Reshaping a nanobody against a YbgC/FadM family thioesterase

An aspartate on a strand, just beyond a proline-bearing loop, is the landmark of this site on a bacterial YbgC/FadM family acyl-CoA thioesterase. The binder is a nanobody, and both chains are numbered sequentially. Every structure and outcome here is a computed prediction, not a measurement.

Target: MYSQTHLHSVQIYYEDTDHSGSVYYANYLRYFERAREHMFGVNLLVQLQKEKGIGFVVYKLDVTYKAAAHYGDTLEIQTTPKRESDYRLVISQNVVRPSDDTLVVLGSVQLAAVNADGVLVSLPV

Starting nanobody: QVQLVESGGGLVQAGGSLRLSCAASGFTVNNLRIAWYRQAPGKEREWVAAIRLSNGETKYADSVKGRFTISRDNAKNTVYLQMNSLKPEDTAVYYCYVLLDNEYWGQGTQVTVSA

Backbone model:
């Protein structure tokens, strides 16, 4: 069952690009991570760590690069969580360029929760 | 299952109008965008218009601005493309599209504009 889609905007700067002039492929994972933090709320993430020692880790990542993005583009990161089980959160994360409605990246991220000892725990959310 | 079904295509004289419908199912109204694309014979599929279901925000390709209007009826989970002042170059198969966990396309509806 899919929850509401969360939107996060990213401005592409010179530092986001590689020698080819396109956004370096690995930077999209950083944009995905920021988008998830905005969705959860940084304050909640801090409280989970402080009060319970709980953090999220990426278990699996599946990414398809559909188009290039360039310096000056504004990108929209679309994040749609789906609770897979008590232990697995599957999140659709896509990158779109809204100016021309181009799909830039199609993504799926699976998160698990671990405690301070690195042991898998049930999802706090 | 996500499903998109287009209807409303047909043959029309230049200067005429048509209204396309895209009936969507398998997801709830939310921050998603539904778009129309079109593909003329021998050409690449091109983006035409999009609407965000949550707030009704619209965008249009330059080639259709002022002539086409995209709209939604969230109660019916349906998106419309009103096409006015049609030109022969608007002749194409028109497809409805949504992005969620994957790209989803409808079967397409043929629009033919005669000179």
């Amino acid at each position: 069952m899919y929850s509401q889609t969360h939107l996060h905007s990213v401005q592409i700067y010179y530092e986001d690009t590689d020698h080819s002039g396109s956004v370096y492929y690995a930077n999209y994972l950083r944009y995905f991570e920021r988008a998830r933090e905005h969705m959860f709320g940084v304050n909640l993430l801090v409280q989970l760590q402080k009060e319970k020692g709980i953090g999220f880790v990426v278990y699996k990542l599946d990414v398809t690069y559909k188009a290039a993005a360039h310096y000056g583009d504004t990108l929209e990161i679309q994040t749609t969580p789906k609770r897979e089980s008590d232990y697995r959160l599957v999140i659709s994360q896509n990158v779109v360029r809204p100016s021309d409605d181009t799909l830039v990246v199609l993504g799926s991220v699976q998160l698990a929760a671990v405690n301070a000892d690195g042991v898998l725990v049930s999802l706090p959310v | 299952q996500v499903q998109l079904v287009e209807s409303g295509g047909g043959l029309v004289q230049a200067g005429g109008s048509l209204r396309l419908s895209c009936a969507a199912s398998g997801f709830t109204v939310n921050n998603l965008r539904i778009a129309w694309y079109r593909q003329a014979p021998g050409k690449e599929r091109e983006w035409v218009a999009a609407i965000r279901l949550s707030n009704g925000e619209t965008k249009y390709a330059d080639s259709v601005k002022g002539r086409f209007t995209i709209s939604r009826d969230n109660a019916k989970n349906t998106v419309y493309l009103q096409m006015n002042s049609l030109k022969p170059e608007d002749t194409a198969v028109y497809y409805c599209y949504v992005l969620l966990d994957n790209e989803y396309w409808g079967q397409g509806t043929q629009v033919t504009v005669s000179a």

At the outset, nanobody Arg33, Tyr37 and Trp47 converge on that aspartate, target Asp101, while nanobody Arg52 pairs with target Glu76. Swapped residues always belong to the nanobody.

1. Asn30→Phe/Lys59→Trp/Asp101→Ala. Asn30 in CDR1 hydrogen-bonds to target Thr5, Lys59 in CDR2 grazes target Pro98 and Ser99, and the nanobody's own Asp101, in CDR3, bonds to target Tyr2. The mutant behaves as an improved binder in the model and becomes the running best. Phe30 and Ala101 make only light contact, but Trp59 packs against target Pro98, whose backbone gains a hydrogen bond from nanobody Arg33. An aromatic face suits a proline ring, which may outweigh the lost bonds.

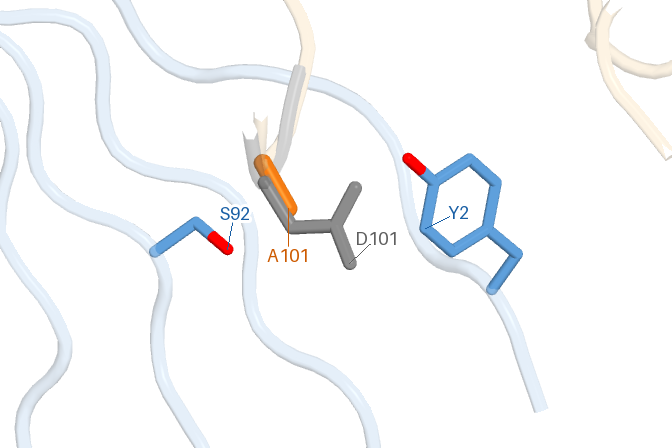
Nanobody Asp101→Ala beside target Tyr2 and Ser92, with the old side chain gray, the new one orange and target residues blue. These views use one predicted model apiece and draw its polar contacts as dashes; the text follows the consensus of the predictions, so the two can differ.

2. Phe30→Tyr/Ala101→Tyr. Phe30 brushes target Ser3 through Thr5, and Ala101 brushes target Tyr2, Ser92 and Leu106. Carrying both tyrosines, the nanobody is predicted to bind better, and they are kept. Neither ring makes much contact, but nanobody Leu100 gains a backbone hydrogen bond to target Ser92, so CDR3 may sit better against the strands.

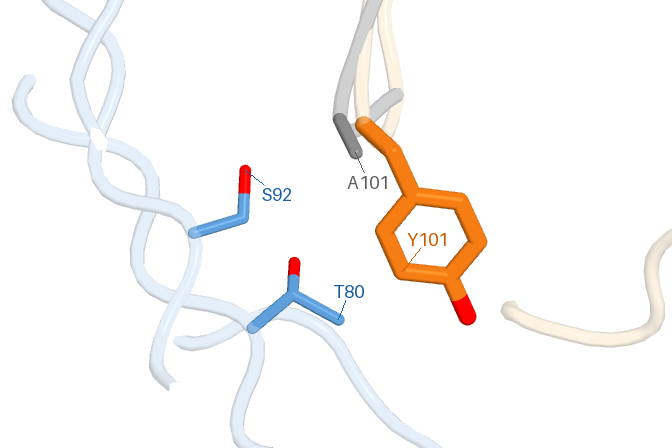
Ala101→Tyr with target Thr80 and Ser92.

3. Leu32→Ile/Trp59→Lys. Leu32 in CDR1 just reaches target Thr5, and Trp59 rests on target Pro98. The predicted grip is far looser, so the running best stands. Ile32 still grazes Thr5, and Lys59 bonds to the Pro98 backbone, but nanobody Arg33 loses Pro98 and Tyr37 loses its bond to the target Asp101 backbone. The tryptophan probably steadies this patch, although Ile32 could share the blame.

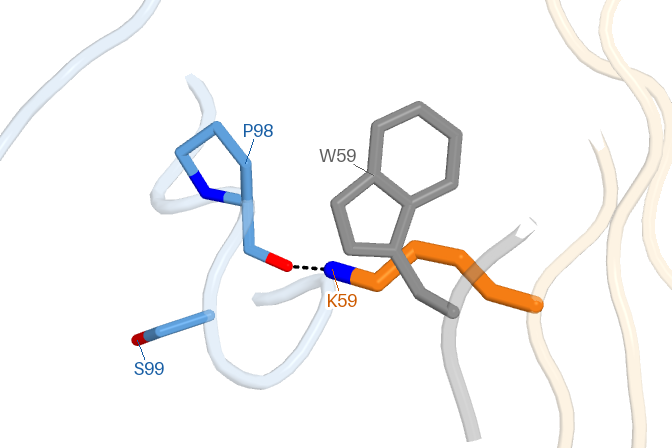
Trp59→Lys with target Pro98 and Ser99.

4. Asn31→Gln/Leu32→Ile/Arg52→Trp/Glu103→Asp. Asn31 bonds to the backbone of target Thr5, which Leu32 skims. Arg52 lies on target Leu7 and pairs with Glu76, while Glu103 in CDR3 pairs with target Lys66. The mutant behaves as a badly compromised binder in the model and is dropped. No reliable pose emerges, but tryptophan cannot replace the charge facing Glu76, one plausible cost.

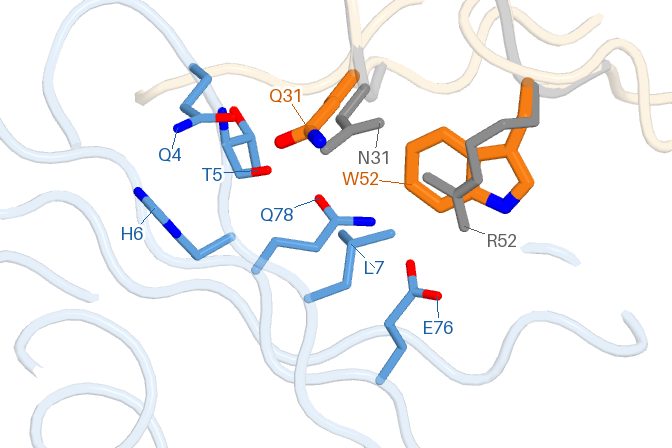
Arg52→Trp and Asn31→Gln laid onto the earlier pose, with target Gln4 through Leu7, Glu76 and Gln78.

5. Asn31→Met/Leu32→Phe/Arg33→Gly/Leu100→Phe. Asn31 and Leu32 meet target Thr5, and Arg33 engages target Pro98 and Asp101. Leu100 rests on target Thr80, with backbone bonds to Ser92 and Asn94. With these swaps, the nanobody is expected to bind far worse, and none is kept. Its placement is uncertain, but glycine necessarily gives up Arg33's salt bridge and side-chain packing.

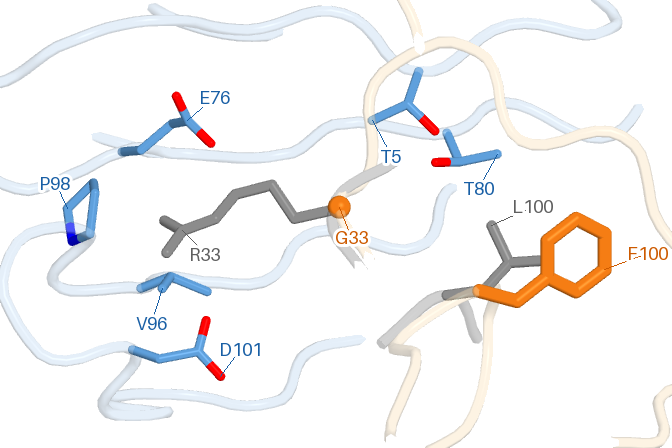
Leu100→Phe and Arg33→Gly laid onto the earlier pose, with target Thr5, Glu76, Thr80, Val96, Pro98 and Asp101.

6. Leu32→Val/Ala35→Ile. These CDR1 residues lightly touch target Thr5 and Asp101, respectively. The computed grip is much looser, and the pair is discarded. No dependable pose results, and such faint contacts do not explain the loss. A branched side chain at 35 might crowd the residues around target Asp101.

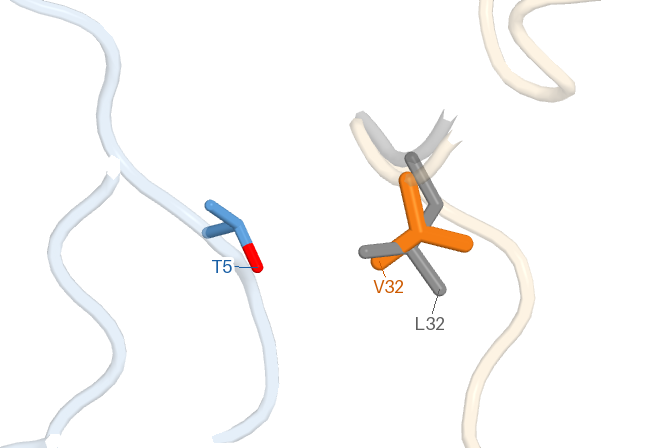
Leu32→Val beside target Thr5.

7. Val29→His/Leu99→Ser/Leu100→Gln. Val29 in CDR1 packs against target Gln4 and Thr5. In CDR3, Leu99 covers target Asn94 and Leu103, and Leu100 covers target Thr80. This mutant is modelled as a severely compromised binder and is set aside. It finds no convincing position, perhaps because polar side chains replace nonpolar packing in both loops.

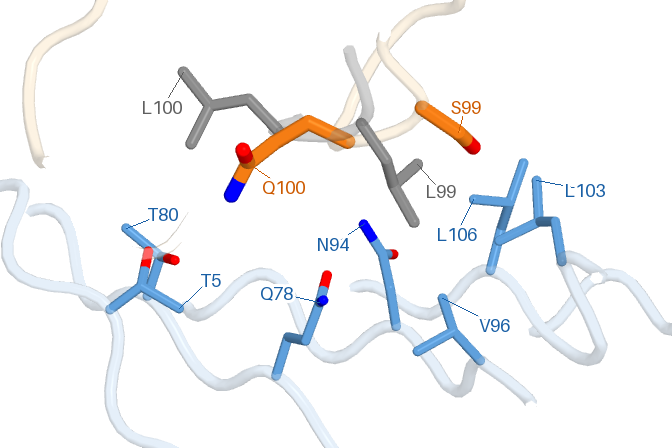
Leu100→Gln and Leu99→Ser with target Thr5, Gln78, Thr80, Asn94, Val96, Leu103 and Leu106.

8. Asn31→Glu/Leu32→Ile/Arg52→Phe. Asn31 and Leu32 meet target Thr5, while Arg52 spans target Leu7 and Glu76. Carrying these, the nanobody is predicted to bind far worse, so the running best stays. The pose is unresolved. Removing a positive charge and adding a negative one probably suits the Glu76 region poorly.

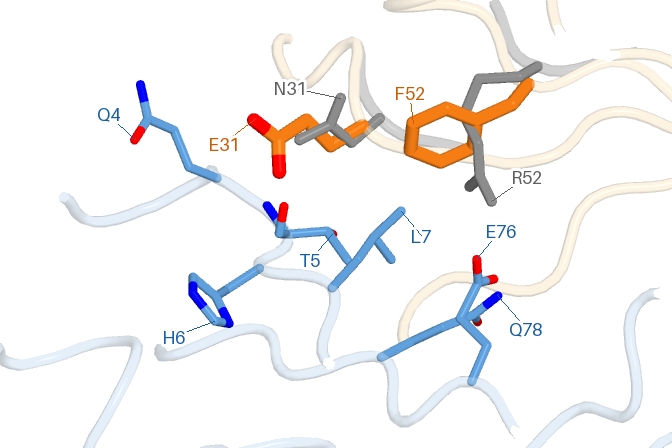
Asn31→Glu and Arg52→Phe with target Gln4 through Leu7, Glu76 and Gln78.

9. Arg33→Phe/Ala35→Asn/Tyr101→Lys/Asn102→Asp. Arg33 holds target Pro98 and Asp101, and Ala35 grazes that aspartate. Tyr101 and Asn102 both skim target Leu106. The modelled grip is far looser, and the mutant is dropped. With no trustworthy pose, the lost arginine salt bridge is only a suspect, since phenylalanine offers a carboxylate no partner.

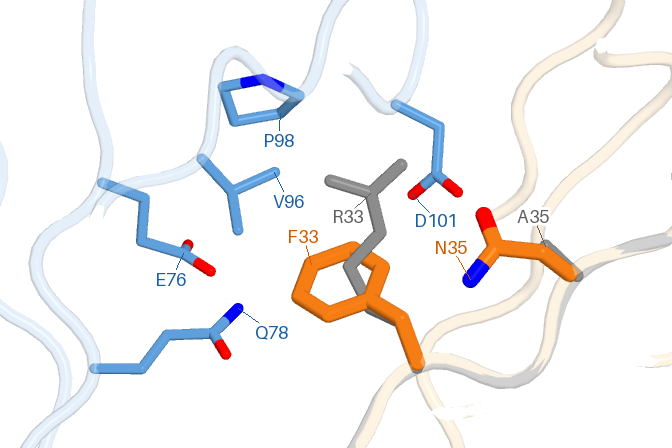
Arg33→Phe and Ala35→Asn laid onto the earlier pose, with target Glu76, Gln78, Val96, Pro98 and Asp101.

10. Leu32→Ser/Ala50→Asn/Ser54→Asp/Tyr101→Ala. Leu32 brushes target Thr5, Ala50 in CDR2 brushes target Asp101, and Tyr101 brushes target Thr80, Ser92 and Leu106. Ser54 has no steady contact. The mutant behaves as an improved binder in the prediction and becomes the running best. Asn50 now hydrogen-bonds to both target Asp101 and the Pro98 backbone, the likeliest gain, as the other new residues make little or no contact. Nanobody Arg33 pairs with target Glu76 and Trp59 extends onto target Ser99, while Arg33 and Asn31 lose their bonds to the target backbone.

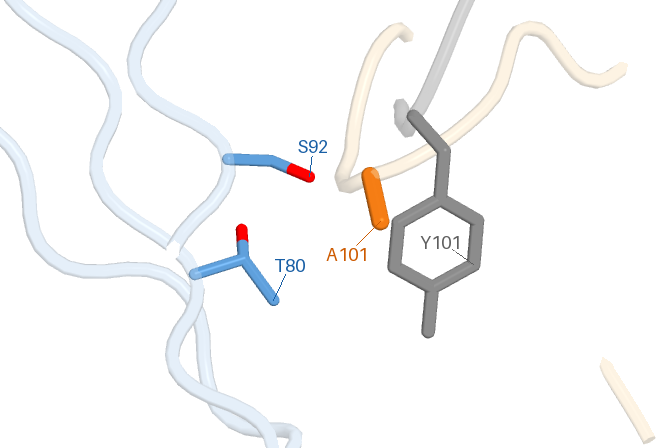
Tyr101→Ala with target Thr80 and Ser92.

11. Ser32→Arg/Arg33→Tyr/Leu99→Pro/Ala101→Gly. Ser32 grazes target Leu7, and Arg33 engages target Glu76 and Pro98. Leu99 packs on target Asn94, and Ala101 skims target Thr80 and Ser92. With these swaps, predicted binding is far worse, and they are discarded. No firm pose appears. The neighboring arginine may not replace Arg33, and proline and glycine could reshape CDR3.

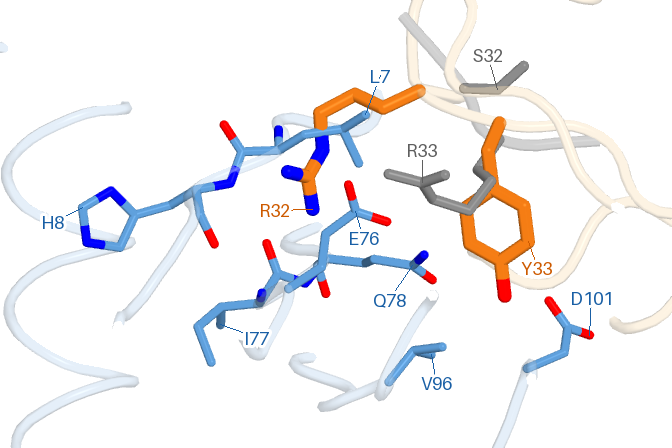
Arg33→Tyr and Ser32→Arg laid onto the earlier pose, with target Leu7, His8, Glu76, Ile77, Gln78, Val96 and Asp101.

12. Thr28→Asn/Leu99→Gln. Thr28 in CDR1 just reaches target Gln4, and Leu99 lies against target Asn94. The predicted grip is looser than before, so neither swap is kept. Asn28 gains packing on Gln4, but Gln99 only grazes target Gln78 and Asn94. This suggests that leucine's nonpolar bulk is useful even against a polar residue.

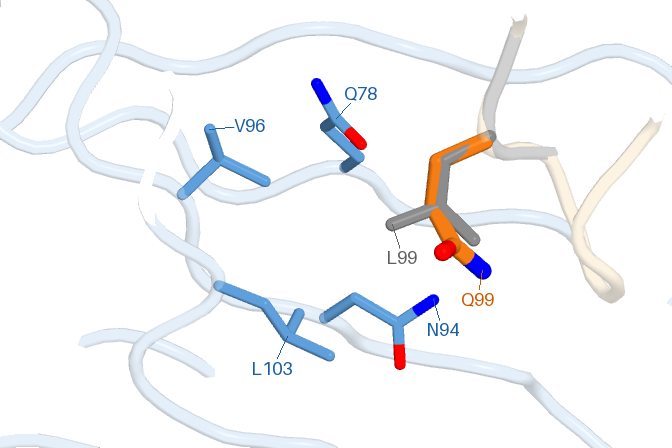
Leu99→Gln with target Gln78, Asn94, Val96 and Leu103.

13. Ile34→Met/Asn50→Ala/Trp59→Lys/Ala101→Pro. Ile34 in CDR1 has no steady contact. Asn50 bonds to target Pro98 and Asp101, Trp59 covers target Pro98 and Ser99, and Ala101 skims the strands. The mutant behaves as a badly compromised binder in the model and is dropped. It cannot be placed reliably, plausibly because two supports for the Pro98 loop go together.

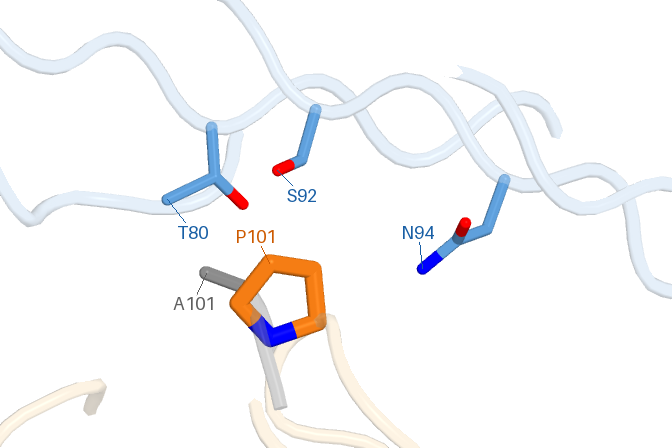
Ala101→Pro with target Thr80, Ser92 and Asn94.

14. Ser32→Asn/Arg33→Thr/Leu99→Val/Ala101→Tyr. Ser32 and Ala101 touch the target lightly, Arg33 pairs with target Glu76, and Leu99 rests on target Asn94. Carrying these, the nanobody is expected to bind far worse, and the running best holds. The pose is uncertain. Tyr101 was tolerated earlier, so suspicion falls more on the shortened side chains at 33 and 99.

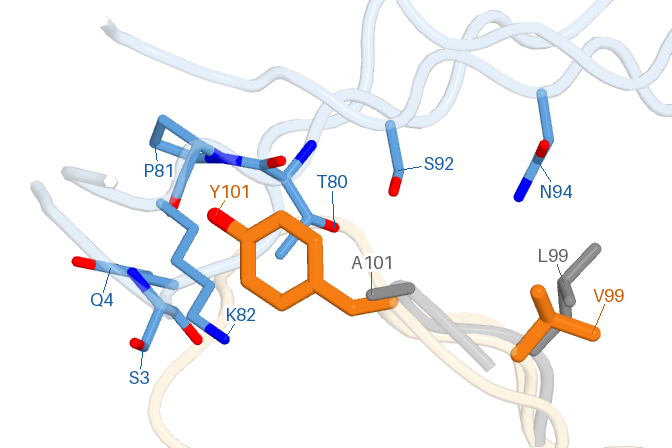
Leu99→Val and Ala101→Tyr laid onto the earlier pose, with target Ser3, Gln4, Thr80 through Lys82, Ser92 and Asn94.

15. Asn31→Asp/Ala35→Ser/Arg52→Gly/Tyr97→Gly. Asn31 brushes target Gln4, Thr5 and Leu7, while Ala35 and CDR3's Tyr97 brush target Asp101. Arg52 engages target Leu7, Ser9 and Glu76. The computed grip is far looser, and the mutant is set aside. No credible pose forms. Glycine strips away Arg52's side-chain contacts, and losing Tyr97 might also unsettle the fold.

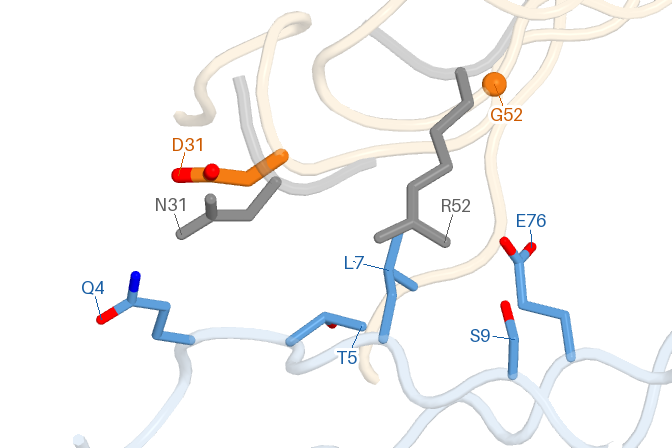
Arg52→Gly and Asn31→Asp laid onto the earlier pose, with target Gln4, Thr5, Leu7, Ser9 and Glu76.

16. Asn50→Val/Leu99→Pro/Ala101→Pro. Asn50 bonds to target Pro98 and Asp101, Leu99 meets target Asn94, and Ala101 skims target Thr80 and Ser92. This mutant is modelled as a severely compromised binder and is discarded. Its position is unresolved. Valine cannot make the amide's hydrogen bonds, and the prolines could distort the backbone around nanobody Leu100.

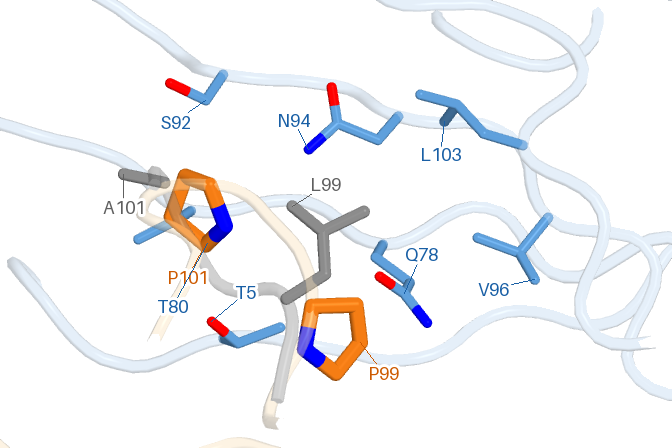
Leu99→Pro and Ala101→Pro with target Thr5, Gln78, Thr80, Ser92, Asn94, Val96 and Leu103.

17. Arg52→Trp/Leu99→Lys. Arg52 contacts target Leu7, Ser9 and Glu76, and Leu99 packs against target Asn94. With this pair, the nanobody is predicted to bind far worse, and the running best stays. No reliable pose emerges. Losing the salt bridge or putting a charge where leucine packed could each be responsible.

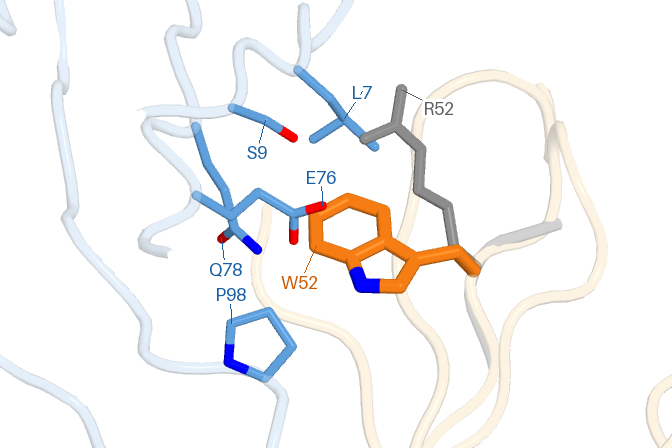
Arg52→Trp laid onto the earlier pose, with target Leu7, Ser9, Glu76, Gln78 and Pro98.

The overall best is mutant 10, predicted to bind far better than the start, with a confidently modelled interface. Its net swaps are Asn30→Tyr/Leu32→Ser/Ala50→Asn/Ser54→Asp/Lys59→Trp/Asp101→Ala.

Final nanobody: QVQLVESGGGLVQAGGSLRLSCAASGFTVYNSRIAWYRQAPGKEREWVANIRLDNGETWYADSVKGRFTISRDNAKNTVYLQMNSLKPEDTAVYYCYVLLANEYWGQGTQVTVSA

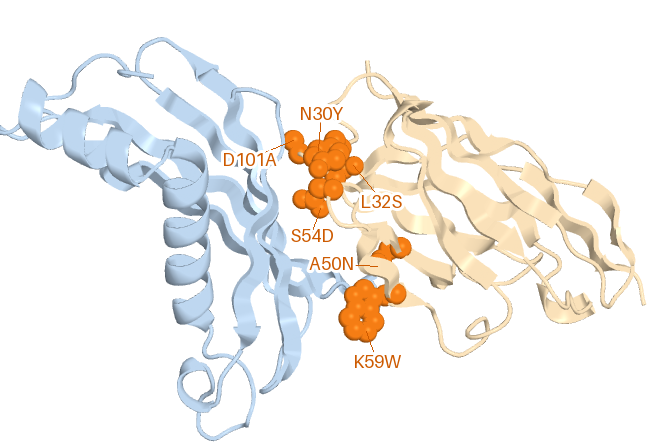
The final complex, with the target pale blue, the nanobody pale orange and side chains that differ from the start as orange spheres.

No swap was tested alone, so the preferences are inferences. The predictions favor arginines at nanobody positions 33 and 52 facing target Glu76, a tryptophan at 59 over target Pro98 and Ser99, and a small amide at 50 bridging the Pro98 backbone and target Asp101. Framework Tyr37 and Trp47, never varied, also enclose that aspartate. In CDR3, they favor leucine at 99 against target Asn94 and leucine at 100, whose backbone bonds to the same residue, while 101 accepts alanine or tyrosine. They argue against replacing either arginine, restoring lysine at 59, enlarging Ala35, putting polar side chains at 99 or introducing prolines into CDR3.